Biochemist: What surface of the Brassica protein BnaA02g06230D does this antibody Fv cover? I number each chain sequentially.

The target is: MNNLITFMLITVMCFSSKRTSGCNLVEFQNQLEPPRSVKVNCTSNKKETISVQEIKFNGKYNFPVRERGSGDRIVWHCYLRDGNHFIDIWRAYRGASRKRCNQIRAYIVKSDAVRLVRNNEPTKQSFVWMLAQLSSIRN

The starting Fv is: VH: QVQLVQSGAEVKKPGASVKVSCKASGYTFTGYRMHWVRQAPGQGLEWMGRINGKVGVTKYAPRLQDRVTMTRDTSTSTVYMELSSLRSEDTAVYYCARLDDDDRSYWGQGTTVTVSS VL: DVVMTQSPLSLPVTLGQPASISCKSSQSLLDDDGDNELNWFQQRPGQSPRRLIYWGDNRSSGVPDRFSGSGSGTDFTLKISRVEAEDVGVYYCMQDLHVPFTFGQGTRLEIK

Backbone model:
Amino acid sequence: MNNLITFMLITVMCFSSKRTSGCNLVEFQNQLEPPRSVKVNCTSNKKETISVQEIKFNGKYNFPVRERGSGDRIVWHCYLRDGNHFIDIWRAYRGASRKRCNQIRAYIVKSDAVRLVRNNEPTKQSFVWMLAQLSSIRN
Amino acid sequence: QVQLVQSGAEVKKPGASVKVSCKASGYTFTGYRMHWVRQAPGQGLEWMGRINGKVGVTKYAPRLQDRVTMTRDTSTSTVYMELSSLRSEDTAVYYCARLDDDDRSYWGQGTTVTVSS
Amino acid sequence: DVVMTQSPLSLPVTLGQPASISCKSSQSLLDDDGDNELNWFQQRPGQSPRRLIYWGDNRSSGVPDRFSGSGSGTDFTLKISRVEAEDVGVYYCMQDLHVPFTFGQGTRLEIK
Repeated sequence: MNNLITFMLITVMCFSSKRTSGCNLVEFQNQLEPPRSVKVNCTSNKKETISVQEIKFNGKYNFPVRERGSGDRIVWHCYLRDGNHFIDIWRAYRGASRKRCNQIRAYIVKSDAVRLVRNNEPTKQSFVWMLAQLSSIRN
Repeated sequence: QVQLVQSGAEVKKPGASVKVSCKASGYTFTGYRMHWVRQAPGQGLEWMGRINGKVGVTKYAPRLQDRVTMTRDTSTSTVYMELSSLRSEDTAVYYCARLDDDDRSYWGQGTTVTVSS
Repeated sequence: DVVMTQSPLSLPVTLGQPASISCKSSQSLLDDDGDNELNWFQQRPGQSPRRLIYWGDNRSSGVPDRFSGSGSGTDFTLKISRVEAEDVGVYYCMQDLHVPFTFGQGTRLEIK
């Protein structure tokens, strides 16, 4: 009896929260083969940060993005690392001039490239792994 | 506040190379890309390329790609642009610029490079 | 290369009057997210350039509200609602969607 009431209340709260708060997301899904972790960190033009996250094979990581509207558009820059290889997703999320909802940007991380799926539709955007070179103070 | 301070004016002969420095301060150097833009006397602006401050990856304008090299030093927050096989047409003011914050731009004071025989 | 064509190239304006500068690109500047990768820069005499407008119509921080950008795709306009003496200089549009990034020829604004 009490478990059914608790279940119904939790379900209602989750549904209401999704309608009011979870409008926009950036997501990374780790599909690297052979199986291994990938690291991601992100920064915004509004000084928000996502510290380094380690995403295990078949795992995912996402974070919400709050649209700020015209004159205050949010932009997220994300950096992915797989050992000595990296991808720099310079504009992982770019806010609109109007506040919007339902923008979901999923970056599918594979060994050949990372590909953007936007609102559950594949896009032509892909990002090729590059070899990180040591920054140099060379004589 | 963000500052970009460039090295001083250079006079070079045709066929030589020039290396211009741009020291950045007032921001996290590795969080941004740096662009190079030049301006010949009495002329407009020409984009030369950019370098990523964190990882050093470059993108060059195709017509300069064989002669330009950009590097950076994260320990001194400095970018460098080297242009080789100089010609009189390379006489210009050379600017470093931070353009990628999707708001303000920040520009160095400019470095005059004169190529004359 | 994307060709950026400005008009007029010379723009004498009476103080307090409006000014308008056109920039046309040879290719669309709409990116995959529907944003225009078009910037406007001002270069005052003897100074480095500064950005006035990004993404076609977004005013950079610290730029007076008499400056506005409009347009989309290939056709863009910079407007100054009331020209002031400090507005003298050369104005450049620039696209940053297609490498190499390219500037217009410049429009020289002068007070007549």

Structural biologist: It covers a stretch of strands and loops, with VH against a largely aromatic patch and VL facing a cluster of arginines. All the structures and binding outcomes here are computed estimates, with no measurement behind them.

Biochemist: Let's call the best design at any point the template. Does VH R33W with VH D100F impair binding?

Structural biologist: Yes, predicted binding is severely impaired. In the template, VH Arg33 in CDR-H1 rests against target Trp90, which VH Asp100 in CDR-H3 only grazes. The variant has no reliable placement on the target, so I can't describe new contacts or divide the blame.

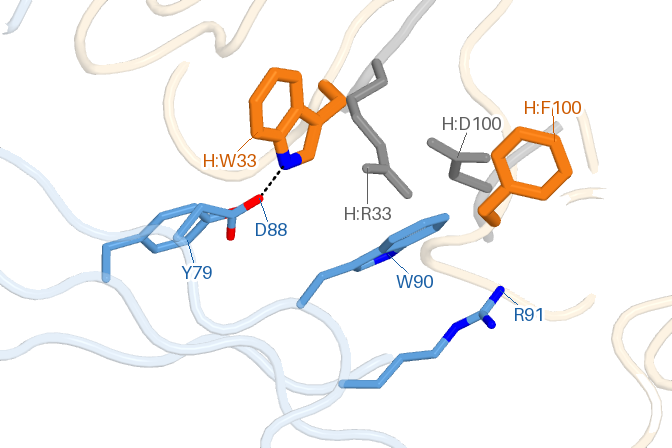
VH R33W and D100F near target Tyr79, Asp88, Trp90 and Arg91, with old side chains gray, new ones orange and target residues blue. Each close-up shows one of several predicted models, with close polar atoms joined by dashes; some don't hold up in repeat predictions, and the text doesn't count them.

Biochemist: What's your best estimate for VH R33I alone: does it strengthen, weaken or preserve binding?

Structural biologist: It weakens it greatly, by this estimate. Again the complex can't be modelled with confidence. Arginine can lay its flat, charged end against a ring like that of target Trp90, and a short, branched hydrocarbon may be a poor substitute.

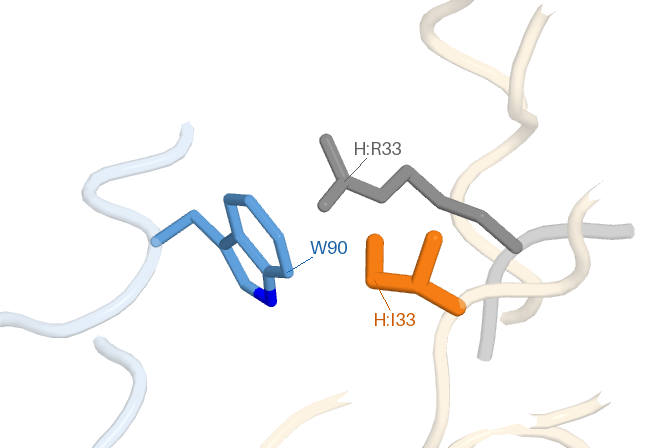
VH R33I beside target Trp90.

Biochemist: Does the VH R33Q variant bind more tightly than the template?

Structural biologist: No, predicted binding is weaker, though the drop is smaller than with isoleucine. Its position on the target is also uncertain. Glutamine retains some of arginine's length and polarity, which may soften the loss. VH Arg33 stays.

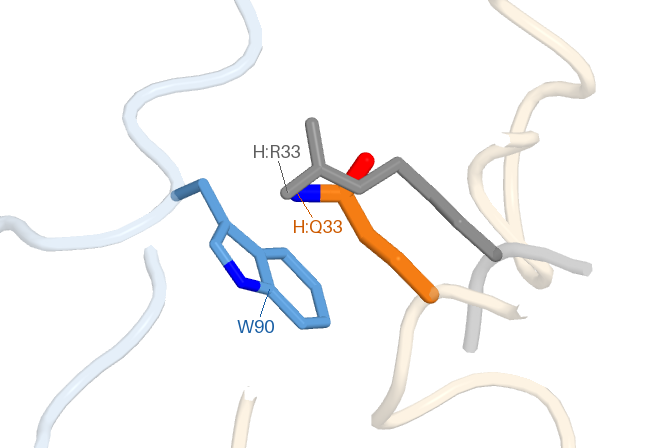
VH R33Q beside target Trp90.

Biochemist: Does combining VH V57W and VL D33G impair binding?

Structural biologist: Yes, heavily, in the prediction. VH Val57 in CDR-H2 nestles against target Phe86 and Met130, while VL Asp33 in CDR-L1 forms salt bridges with target Arg105 and Arg118. No dependable pose emerges afterward. Crowding by tryptophan, loss of the charge, or both could be responsible.

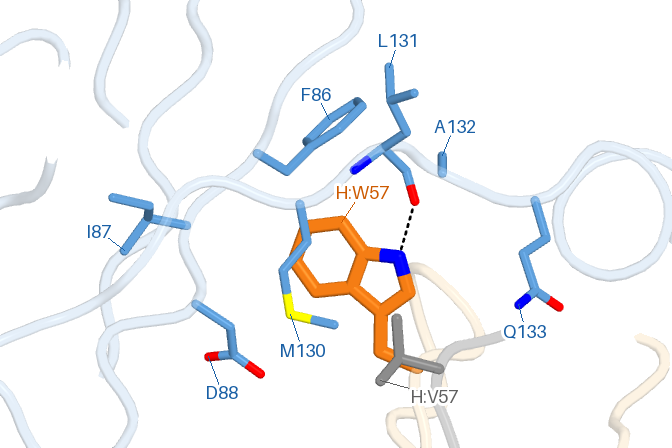
VH V57W among target residues including Phe86, Asp88 and Met130.

Biochemist: Would you expect VH G31N with VH D102W to strengthen, weaken or preserve binding?

Structural biologist: Strengthen it greatly, by this estimate, so this becomes the template. VH Gly31 in CDR-H1 has no consistent contact, whereas Asn31 makes a backbone hydrogen bond to target His77. In CDR-H3, VH Asp102 just brushes target Val75, but Trp102 lies against target Asn45, Val75 and Trp90. VL Asp33 also gains a salt bridge to target Arg94. Either replacement could account for the gain.

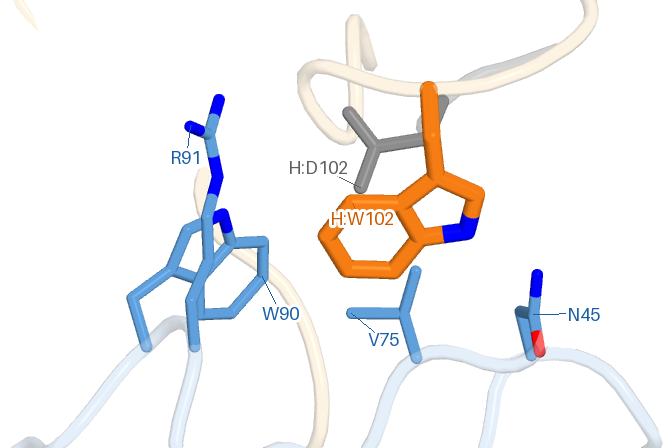
VH D102W with target Asn45, Val75, Trp90 and Arg91.

Biochemist: Does the variant with VH K54V and VH W102F bind more tightly than that template?

Structural biologist: No, computed binding is much weaker. VH Val54 in CDR-H2 touches target Tyr79 as lysine does, and VH Phe102 keeps target Asn45 and Val75 but loses Trp90. The Fv shifts, breaking the hydrogen bonds from VH Asn31 to target His77 and from VH Asn52 to target Tyr79. That rearrangement may contribute.

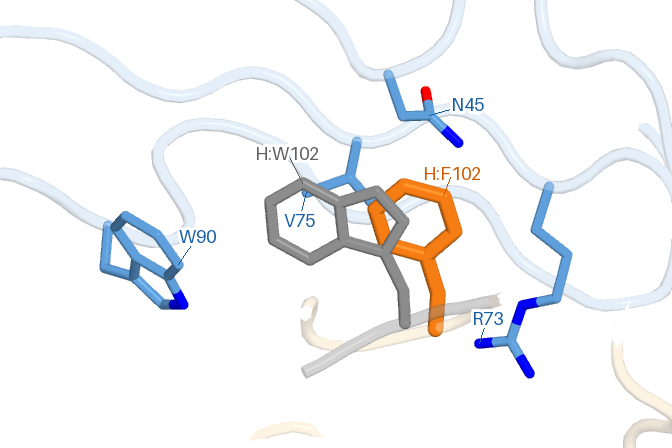
VH W102F with target Asn45, Arg73, Val75 and Trp90.

Biochemist: Does VH K54R together with VH W102G impair binding?

Structural biologist: No, it improves predicted binding, and both replacements enter the template. VH Arg54 still leans on target Tyr79, while Gly102 gives up tryptophan's contacts. The Fv repositions, bringing VH Val55 against target Tyr79 and VL Asp33 against target Arg94. It loses a salt bridge from VH Arg33 to target Asp88 and the bond from VH Asn52 to target Tyr79.

So a large ring at VH position 102 appears dispensable. Arginine may suit the tyrosine better, or glycine may let the loop settle, but the contacts don't decide it.

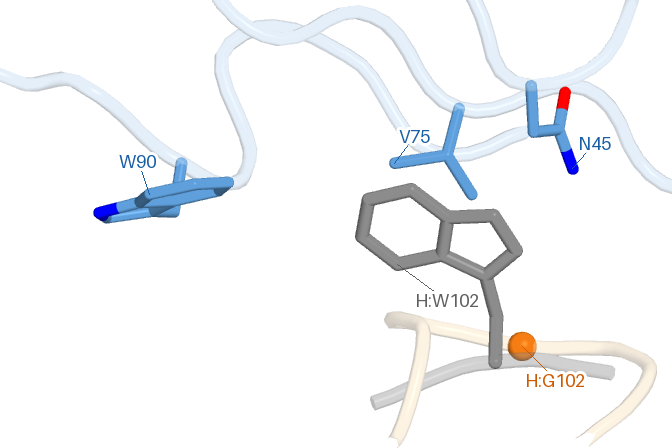
VH W102G with target Asn45, Val75 and Trp90.

Biochemist: What's your estimate for VL N58F plus VL H98Q: stronger, weaker or preserved binding?

Structural biologist: Much weaker, by this estimate. VL Asn58 in CDR-L2 skims target Arg73 and Ser97, and Phe58 presses against both, plus Ser70. VL position 98 in CDR-L3 has no lasting contact either way. Meanwhile, VH Arg54 ends up near target Arg81, so repulsion between like charges might outweigh the added packing.

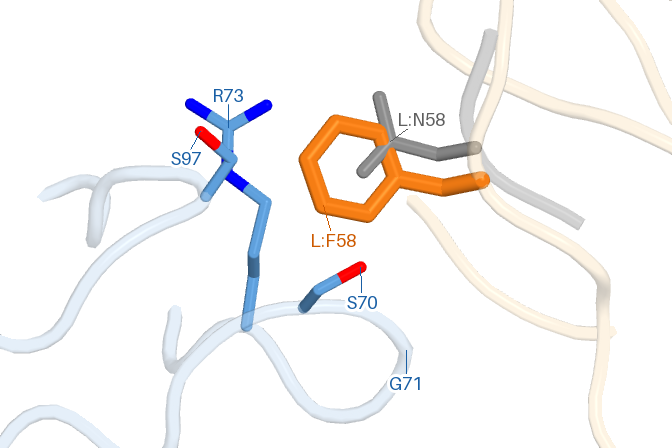
VL N58F with target Ser70, Gly71, Arg73 and Ser97.

Biochemist: Does the variant with VH V57Y and VL W55D bind more tightly?

Structural biologist: No, modelled binding is far weaker. VH Tyr57 keeps valine's contact with target Met130 but loses Phe86. VL Trp55 in CDR-L2 covers target Arg73, Val75 and Arg94; aspartate forms salt bridges with both arginines but packs only against Arg73. Among other changes, VL Asp96 gains a bridge to target Arg91, while VL Asp31 and Asp33 lose theirs to target Arg91 and Arg94, respectively. The extra acid may just reshuffle charge pairs while nonpolar contact is lost.

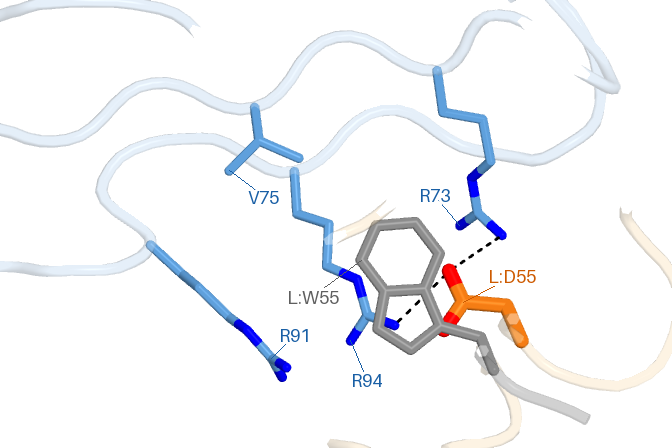
VL W55D with target Arg73, Val75, Arg91 and Arg94.

Biochemist: Does VH R33Q paired with VL E37K impair binding?

Structural biologist: Yes, predicted binding falls sharply. VL Glu37 in CDR-L1 pairs with target Arg91 and Arg94, which lysine would probably repel, though there is no trustworthy pose to inspect. VH R33Q removes the arginine beside target Trp90 and is already unfavorable alone in the starting Fv, so I can't blame only the charge reversal.

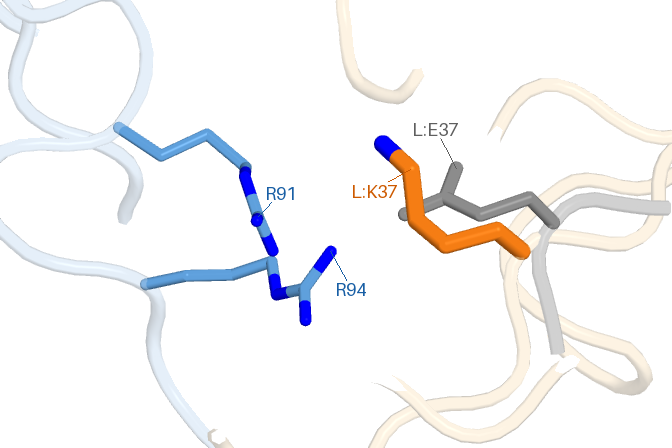
VL E37K with target Arg91 and Arg94.

Biochemist: By your best estimate, does VL D35H strengthen, weaken or preserve binding?

Structural biologist: It weakens it greatly, by this estimate. VL Asp35 in CDR-L1 makes salt bridges with target Arg73 and Arg94. Histidine stays against target Arg94 and hydrogen-bonds to it and to the Gly95 backbone, but both bridges go. The Fv moves and gains VH contacts, including Asn31 with target Asn41 and Arg33 with target Asp88. These apparently can't make up for the missing negative charge.

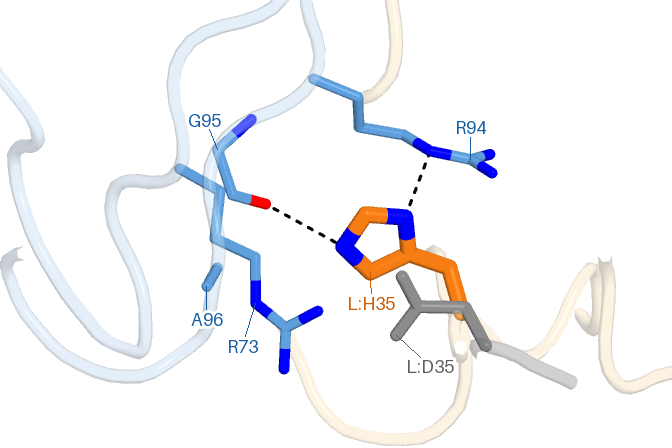
VL D35H with target Arg73, Arg94, Gly95 and Ala96.

Biochemist: Does the VL F101W variant bind more tightly than the template?

Structural biologist: Yes, it is predicted to bind more tightly, and it becomes the template. Neither ring at this CDR-L3 position makes a persistent contact with the target, so the contacts don't explain the gain. The larger ring might support neighboring loops, but that is conjecture.

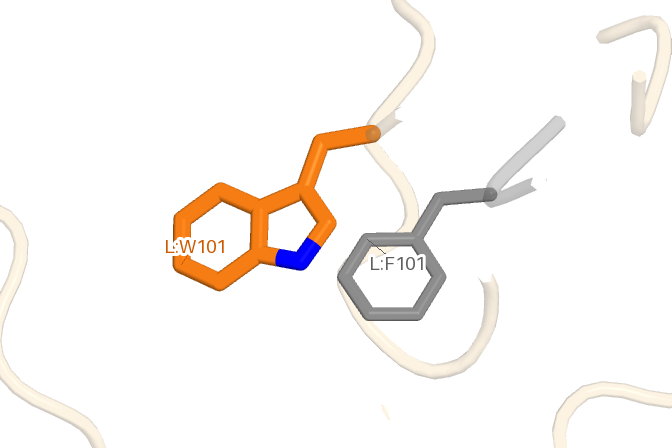
VL F101W, with no target residue close enough to be drawn.

Biochemist: Does VH Y32M with VL D35G impair binding?

Structural biologist: Yes, computed binding is badly impaired. VH Tyr32 in CDR-H1 lightly touches target Thr43 and Ile89, and methionine loses even that. VL Gly35 scarcely reaches target Arg73 and Arg94, forfeiting both salt bridges. As the Fv shifts, VH Asp101 also loses its bridge to target Arg91, although VL Asp32 and Asp33 gain polar contacts. This fits a need for the acid at VL position 35, without clearing the methionine.

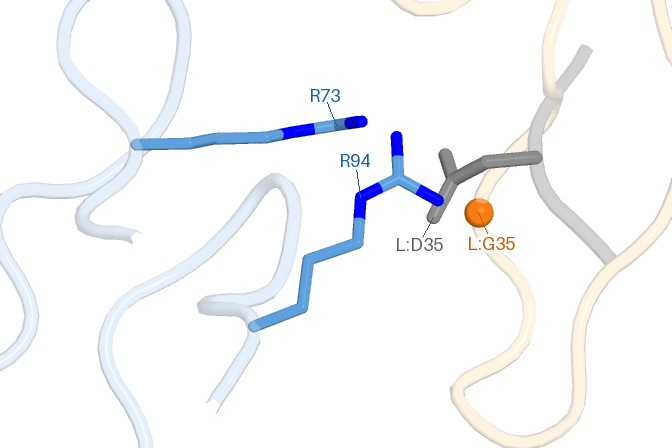
VL D35G with target Arg73 and Arg94.

Biochemist: Would VH N31A with VH R54K strengthen, weaken or preserve binding?

Structural biologist: Weaken it, by this estimate. In this template, VH Asn31 hydrogen-bonds to target Asn41 and sits against Thr43, whereas alanine only grazes target His77, Tyr79 and Trp90. VH Lys54 keeps arginine's contact with target Tyr79, and VL Asp33 gains a bridge to target Arg105. The lost hydrogen bond is a plausible cause, but lysine may contribute.

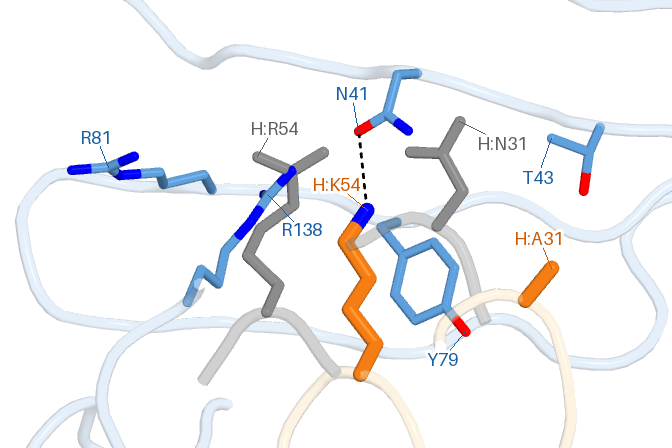
VH R54K and N31A with target Asn41, Thr43, Tyr79, Arg81 and Arg138.

Biochemist: Which design comes out best overall?

Structural biologist: The one carrying VH G31N, K54R and D102G with VL F101W. It is predicted to bind far better than the starting Fv, and its interface is modelled with confidence.

Its sequence is: VH: QVQLVQSGAEVKKPGASVKVSCKASGYTFTNYRMHWVRQAPGQGLEWMGRINGRVGVTKYAPRLQDRVTMTRDTSTSTVYMELSSLRSEDTAVYYCARLDDGDRSYWGQGTTVTVSS VL: DVVMTQSPLSLPVTLGQPASISCKSSQSLLDDDGDNELNWFQQRPGQSPRRLIYWGDNRSSGVPDRFSGSGSGTDFTLKISRVEAEDVGVYYCMQDLHVPWTFGQGTRLEIK

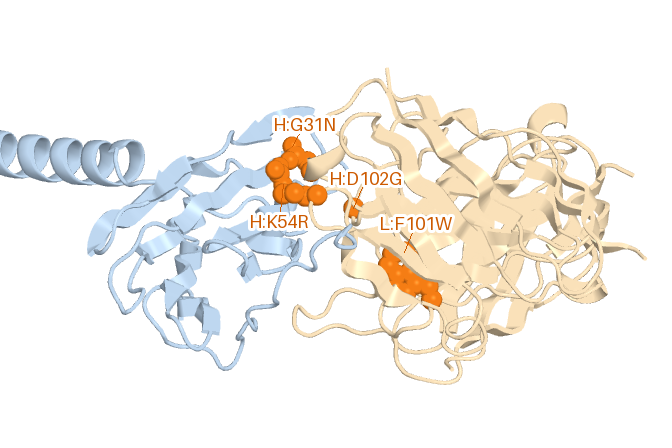
The whole final complex, with the target pale blue, the binder pale orange and side chains that differ from the start as orange spheres.

Biochemist: So what does this target want from a binder?

Structural biologist: The predictions favor acids facing target Arg73, Arg91 and Arg94, supplied by VL Asp31, Asp33, Asp35 and Glu37 and by VH Asp101. Alongside them, the broad ring of VL Trp55 covers target Val75 and two of those arginines.

In VH, they favor the long, positive Arg33, which in the final model pairs with target Asp88 and bonds to the Ile89 backbone. Polar VH Asn31 and Asn52 hydrogen-bond to target Asn41 and Asp88, respectively. VH Arg54 and the compact Val55 and Val57 cover target Tyr79, Phe86 and Met130. VH position 102 can be glycine, whose backbone now bonds to target Asn45, and tryptophan is favored at VL position 101, apparently indirectly.

They argue most directly against giving up VH Arg33 or VL Asp35. Paired replacements also caution against large aromatics at VH position 57, a positive charge at VL position 37, and trading VL Trp55 for another acid.